Scientist: What surface of the target does this binder cover?

Colleague: A stretch near the N-terminus of a BspA family leucine-rich repeat surface protein from Enterocloster. Its short helices and loops present methionines, a tryptophan and other nonpolar side chains, bordered by acidic and polar ones.

Scientist: The target sequence is MWSEMIVTLKPINIGALADWDTGNVTDMSSMFDGCSSLTDLNALINWDTSAVNNMKAMFNGISQLTDTSALNDWDILNTSNFTNMFLNCPSHPEFTKRPGTWDGNGTFIPSA

The binder is a nanobody, numbered sequentially along its chain, and it starts as QVQLQESGGGLVQAGGSLRLSCAASGQNISTFIMGWFRQAPGKEREFVALIGPKGRRTYYADSVQGRFTISRDNAETTVYLQMNSLKPEDTAVYYCAALGLPRRGGPALRLYWGQGTQVTVSS

Folding the sequences together gives this model.
């Protein structure tokens, strides 16, 4: 399992992911769900998220994730599903490219 | 689907060297994170080494750091583990692993395992 690989492999940070070509990915739902050993998302700062439609529960349950600012500049204009994206996380990003608010369940609600 | 087949295992004396290969087929793995894990009898499968999609970033378990080298050849769709200064504690079945994004659409992550190759290090 992906989450087992991240959680049980303490010396591995997600730095290996920095070089992934994400520009054609449309669904990132649950990608890091339950990856409770993660403490930051800096490897993801340069990901191309412009094609992503679904981010449901992408970072659910990452209880040590206190700094999510690496995601602030993500292009999330095509994303229609943010449900529980940061549920059970101590922090969420402040998206710079799309206005909106965060609810109490870690769901981003884009402005009308 | 990705199919992974390890080779290069065998019996080697302590202090010796061995090179494992992992041949991939099915999908192009050039965008996959590749790795090696091992499992000794009665133990949980443990991480050995990981290499990023472009081969620039490598990560090792503390127990193998400085002795083992992971590398990849994306043109040949093959991942290698060079194991030097082998110890009896390195005795295990070694598994190749691949983690990748689909080229287009669908849920992002897929994890694939090989069948394993036995490495036995005698004292």
């Amino acid at each position: 399992m992906w989450s087992e690989m991240i959680v049980t492999l303490k010396p591995i940070n997600i730095g290996a992911l920095a070089d992934w070509d994400t520009g054609n990915v449309t669904d990132m739902s649950s990608m890091f769900d339950g990856c409770s050993s993660l403490t930051d998302l800096n490897a993801l700062i340069n990901w191309d998220t412009s094609a992503v439609n679904n981010m449901k529960a992408m970072f659910n349950g990452i209880s040590q994730l206190t700094d999510t600012s690496a995601l602030n500049d993500w292009d999330i204009l095509n994303t229609s599903n943010f449900t529980n994206m940061f549920l059970n996380c101590p922090s969420h990003p402040e998206f710079t490219k799309r206005p909106g608010t965060w609810d109490g369940n870690g769901t981003f609600i884009p402005s009308a | 689907q990705v199919q992974l087949q390890e080779s290069g295992g065998g019996l080697v004396q302590a202090g010796g060297s061995l090179r494992l290969s992992c041949a991939a087929s099915g999908q192009n793995i050039s965008t996959f994170i590749m790795g090696w894990f091992r499992q000794a009898p009665g133990k949980e499968r443990e991480f050995v080494a990981l290499i990023g999609p472009k081969g620039r970033r490598t990560y090792y378990a503390d127990s193998v750091q400085g002795r083992f080298t992971i590398s990849r050849d994306n043109a040949e769709t093959t991942v290698y583990l060079q194991m030097n200064s082998l110890k009896p504690e390195d005795t295990a079945v070694y598994y190749c692993a691949a983690l990748g994004l689909p080229r287009r659409g669908g849920p992002a992550l897929r994890l694939y395992w090989g069948q394993g190759t036995q490495v036995t290090v005698s004292s």

Colleague: All the structures and effects here are computed, from predicted complexes assessed at their interface, and none is measured. Each variant is compared with the parent, the best design up to that point.

Scientist: What does Leu111→Asp do in CDR3?

Colleague: This variant is predicted to bind more tightly, and it becomes the parent. Leucine rests against the target's Met1 and Met5. Aspartate keeps the Met5 contact and hydrogen-bonds to Ser3 and the backbone of Glu4 and Met5. A carboxylate suits the exposed backbone NH groups at the start of a helix, which may explain the gain, though contacts also shift elsewhere.

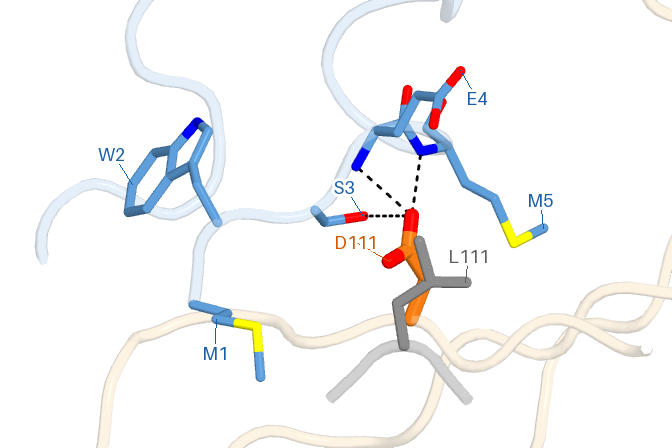
Leu111→Asp beside target residues Met1 to Met5, with the old side chain in gray, the new one in orange and the target in blue. Dashes in these pictures mark polar contacts in a single prediction; the text goes by what most predictions agree on, which may be fewer bonds.

Scientist: And Leu109→Val, in the same loop?

Colleague: Predicted binding is weaker. Leucine reaches the target's Ile6, Trp20 and Met31, while the shorter valine misses Ile6. It probably leaves this nonpolar patch underfilled.

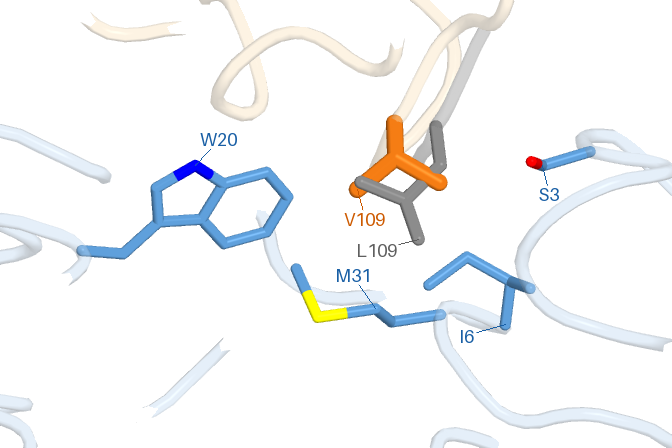
Leu109→Val with target Ile6, Trp20 and Met31.

Scientist: What about Leu99→Met + Gly100→Ala + Asp111→Ile, all in CDR3?

Colleague: That combination is predicted to bind much more weakly, with no reliable placement on the target, so its contacts are unknown. Isoleucine cannot make the side-chain hydrogen bonds of the binder's Asp111. That is a plausible cause, but three simultaneous swaps leave it unsettled.

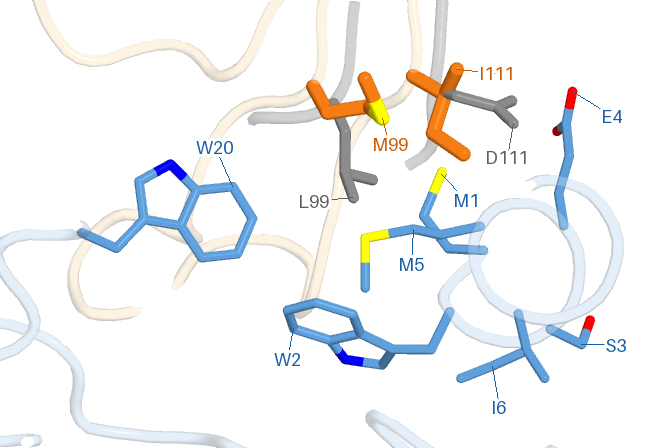
Asp111→Ile + Leu99→Met with target residues Met1 to Ile6 and Trp20.

Scientist: How does Ile33→Val fare in CDR1?

Colleague: It is predicted to bind about as tightly as the parent, which stays. Both side chains lie against the target's Ala16, Leu17 and Trp20, so isoleucine's extra carbon seems dispensable.

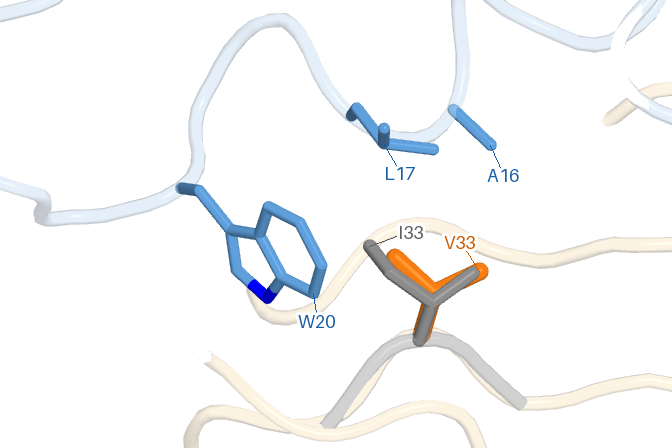
Ile33→Val with target Ala16, Leu17 and Trp20.

Scientist: And Arg56→Phe in CDR2?

Colleague: The prediction is for weaker binding. In the parent, arginine only grazes the target's Asp19, and phenylalanine finds no lasting partner. Perhaps a positive charge helps near this acidic edge even without a salt bridge.

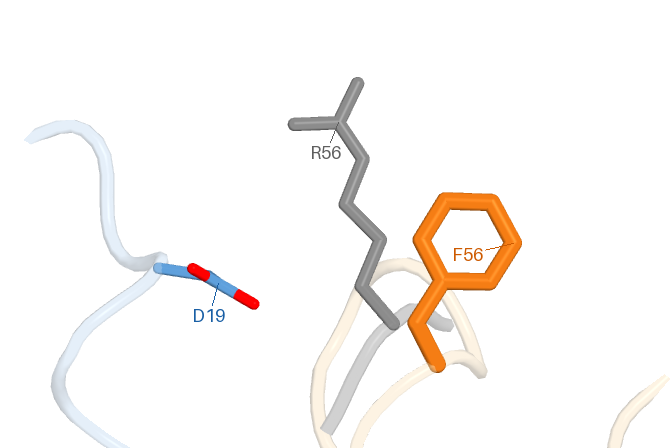
Arg56→Phe near target Asp19.

Scientist: What happens with Thr31→Lys in CDR1?

Colleague: It is predicted to bind much more weakly. Lysine forms a salt bridge with the target's Asp21, but the hydrogen bond from this position's backbone to Trp20 disappears. The binder's Lys54 also loses its own bridge to Asp21, and Arg57 and Pro102 lose packing contacts. The new bridge seems merely to replace an old one while unsettling the fit.

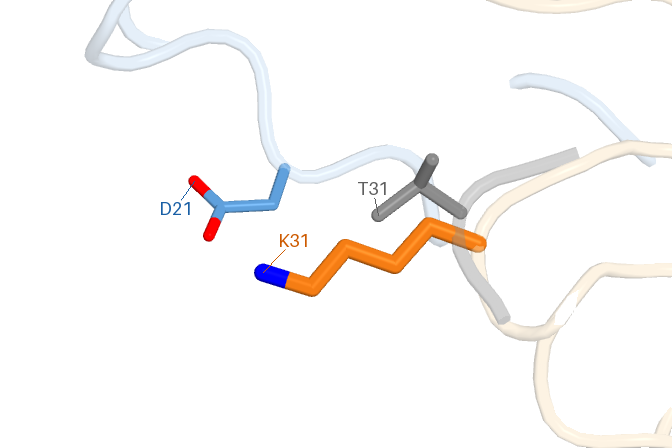
Thr31→Lys with target Asp21.

Scientist: What of Thr31→Asn + Leu99→Met + Arg103→Glu?

Colleague: Together they give tighter predicted binding, and all three pass into the new parent. The binder's Asn31 keeps the backbone hydrogen bond to the target's Trp20 and adds a bond to the backbone of Asp21. In CDR3, the flexible Met99 touches the target's Ile6 as well as Met5 and Trp20, which leucine already reaches. Position 103 has no persistent contact with either side chain. The binder's Leu101 also gains contacts with the target's Thr22 and Val25, but no single swap can take the credit.

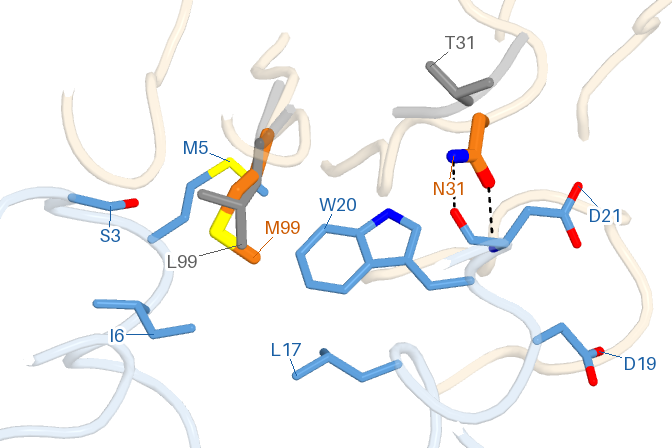
Leu99→Met + Thr31→Asn with target Met5, Ile6, Trp20 and Asp21.

Scientist: Does Arg57→Ser in CDR2 change anything?

Colleague: Predicted binding is essentially unchanged, so arginine stays. It lies against the target's Ala18 and forms a salt bridge with Asp19, whereas serine just brushes Gly15 and Ala16. The bridge may be worth little because water competes for exposed charges.

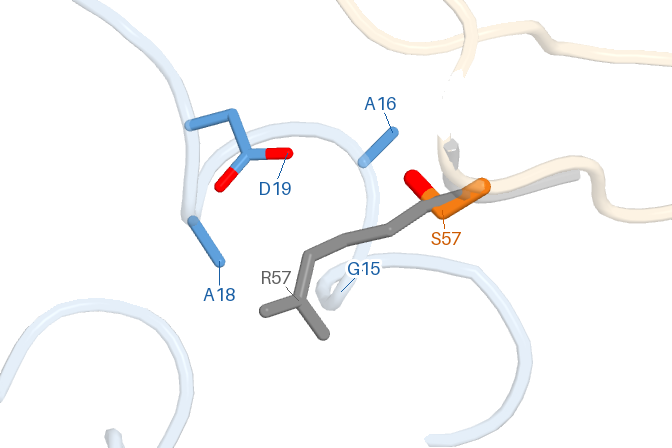
Arg57→Ser with target Gly15, Ala16, Ala18 and Asp19.

Scientist: And Gly52→Phe, also in CDR2?

Colleague: Much weaker binding is predicted. Glycine sits lightly against the target's Ala16. The ring presses on Ala16 and Leu17, while the binder's Ile33 loses both and meets Met5 instead. The bulk appears to displace a neighbour that already fits.

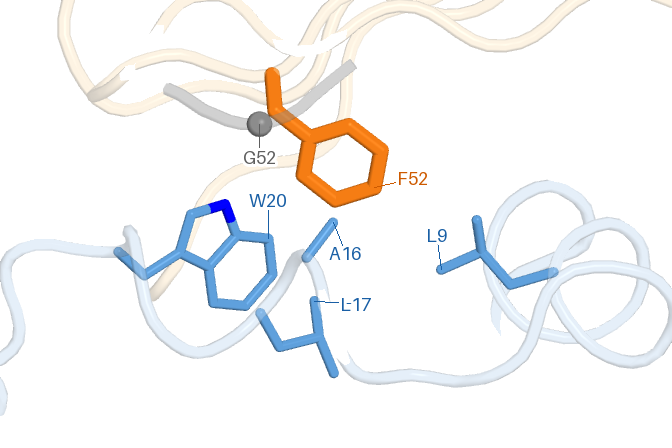
Gly52→Phe with target Leu9, Ala16, Leu17 and Trp20.

Scientist: How about Tyr59→His + Leu101→Phe + Pro102→Leu?

Colleague: This variant is predicted to bind more weakly. In CDR2, histidine keeps tyrosine's contacts and adds hydrogen bonds to the backbone of the target's Ile12 and Ala16. In CDR3, phenylalanine trades the target's Thr22 for Met31, and leucine loses proline's faint contacts. The binder's Arg57 also lets go of Asp19. The cost can't be assigned to one swap, but extra hydrogen bonds evidently don't guarantee a gain.

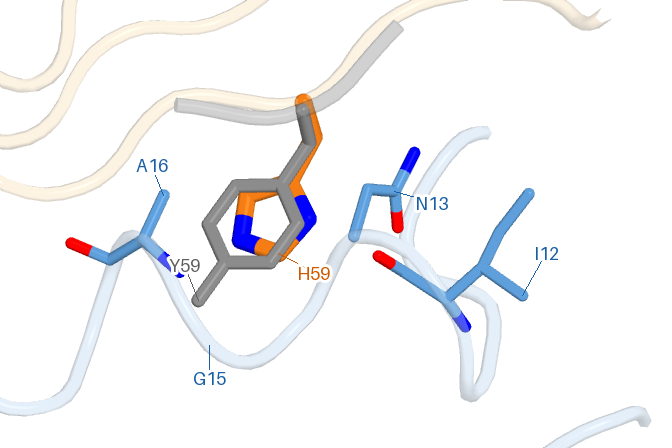
Tyr59→His with target Ile12, Asn13, Gly15 and Ala16.

Scientist: What does Gly100→Ala do alone?

Colleague: It leaves predicted binding about the same, and glycine stays. Either residue only skims the target's Trp20. Since Ala100 is tolerated and Met99 is in the parent, suspicion for the earlier triple swap containing both falls more on Asp111→Ile.

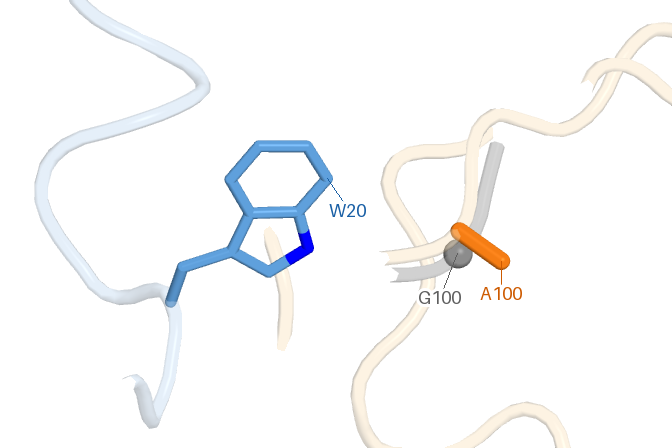
Gly100→Ala beside target Trp20.

Scientist: And Pro102→Arg in CDR3?

Colleague: It is predicted to bind more tightly and becomes the parent. Proline brushes the target's Val25, Asp27 and Met31, and arginine only Val25, with no salt bridge. The gains lie nearby: the binder's Glu103 hydrogen-bonds through its backbone to the target's Thr26, and the binder's Pro107 settles against Asp27. Arginine may let the loop lie more closely along this polar edge.

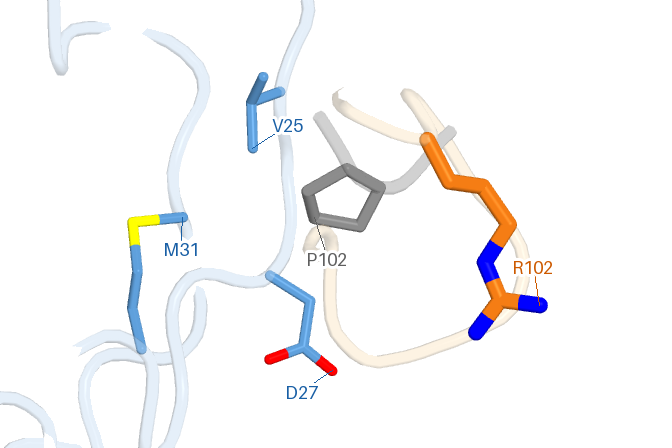
Pro102→Arg with target Val25, Asp27 and Met31.

Scientist: What about Gly100→Pro?

Colleague: That variant is predicted to bind much more weakly. The slight contact with the target's Trp20 is unchanged, so contacts don't explain it. As alanine is tolerated, proline's constrained backbone or missing NH may be what disturbs CDR3.

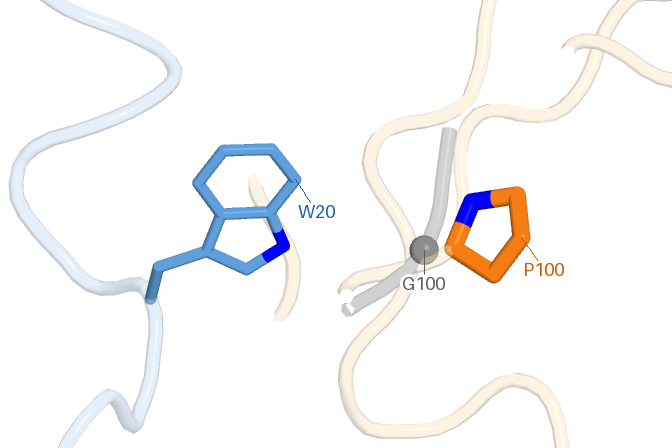
Gly100→Pro beside target Trp20.

Scientist: And Gly106→Asp, further along that loop?

Colleague: Binding is predicted to weaken. Glycine lies lightly against the target's Asp27, and aspartate puts a second negative charge there. The binder's Pro107 loses its contact with Asp27, and Ala108 its backbone hydrogen bond to it, consistent with repulsion pushing the loop away.

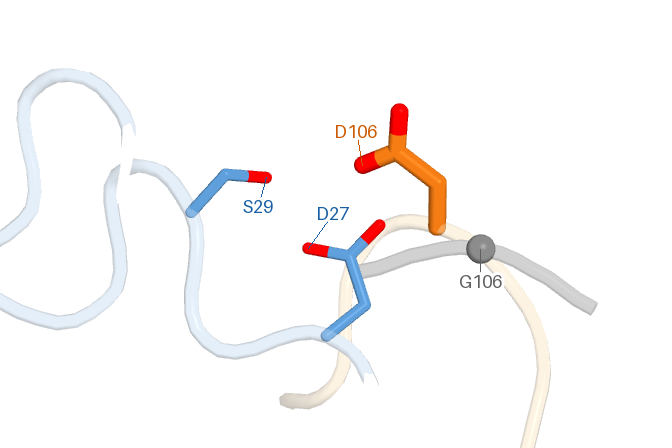
Gly106→Asp with target Asp27 and Ser29.

Scientist: How does Leu101→Met turn out?

Colleague: It too is predicted to bind more weakly. Methionine keeps leucine's contacts with the target's Trp20, Thr22 and Val25, and extends to its Met31 and Trp47. Those added contacts don't account for a loss. Leucine's branched shape may fit better, or cost less to hold still.

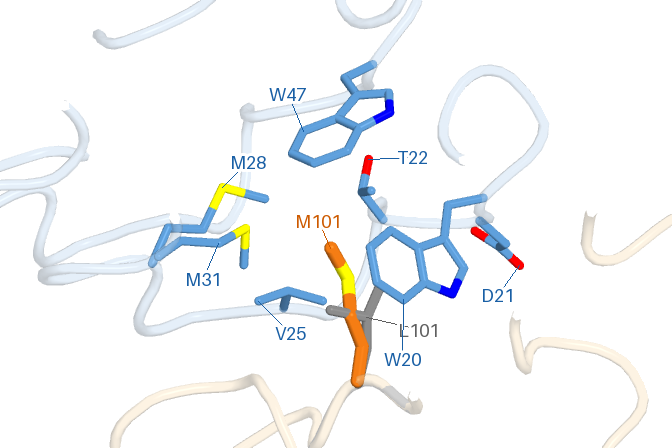
Leu101→Met with target Trp20, Thr22, Val25, Met31 and Trp47.

Scientist: What about Asn31→Leu + Pro53→Tyr + Leu101→Val?

Colleague: The predicted binding is much weaker. The binder's Leu31 loses asparagine's hydrogen bonds to the target's Trp20 and Asp21, and the shorter Val101 keeps Trp20 but misses Thr22 and Val25. In CDR2, tyrosine touches the target's Asp19 and Trp20 as proline does, but the binder's Ile33 loses Trp20. The fit around that tryptophan seems to loosen, though the three effects can't be separated.

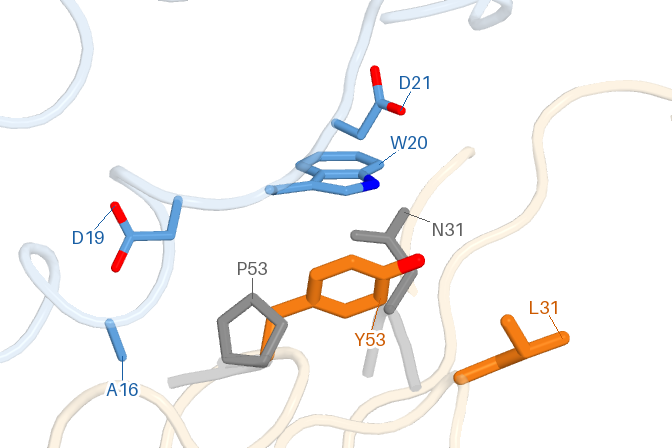
Pro53→Tyr + Asn31→Leu with target Ala16, Asp19, Trp20 and Asp21.

Scientist: Which design is best overall?

Colleague: The one carrying Thr31→Asn + Leu99→Met + Pro102→Arg + Arg103→Glu + Leu111→Asp. It is predicted to bind much more tightly than the starting design, with a confidently modelled interface.

Its sequence is QVQLQESGGGLVQAGGSLRLSCAASGQNISNFIMGWFRQAPGKEREFVALIGPKGRRTYYADSVQGRFTISRDNAETTVYLQMNSLKPEDTAVYYCAAMGLRERGGPALRDYWGQGTQVTVSS

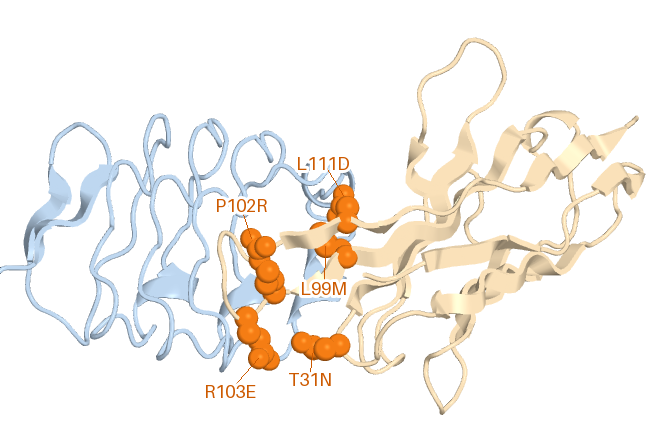
The final complex, with the target in pale blue, the binder in pale orange and the side chains that differ from the start as orange spheres.

Scientist: So what does this target want from a binder?

Colleague: The predictions favor a close nonpolar fit around the target's Trp20, Met5 and Ile6. On the binder, that means leucine at 101 and 109, methionine or leucine at 99, and isoleucine or valine at 33. Framework residues Phe37 and Trp113 also cover the target's Met5.

At the edges, they favor hydrogen bonds to the target's backbone: from the binder's Asp111 at Glu4 and Met5, from a compact polar residue such as Asn31 at Asp21, and from the CDR3 backbone at Thr26 and Asp27. Arginine is preferred to proline at binder position 102, and to phenylalanine at 56.

They disfavor bulk at binder position 52, lysine at 31, proline at 100, valine at 109, methionine at 101, and a negative charge at 106, beside the target's Asp27. An added contact or salt bridge appears to be worth little unless the surrounding fit survives.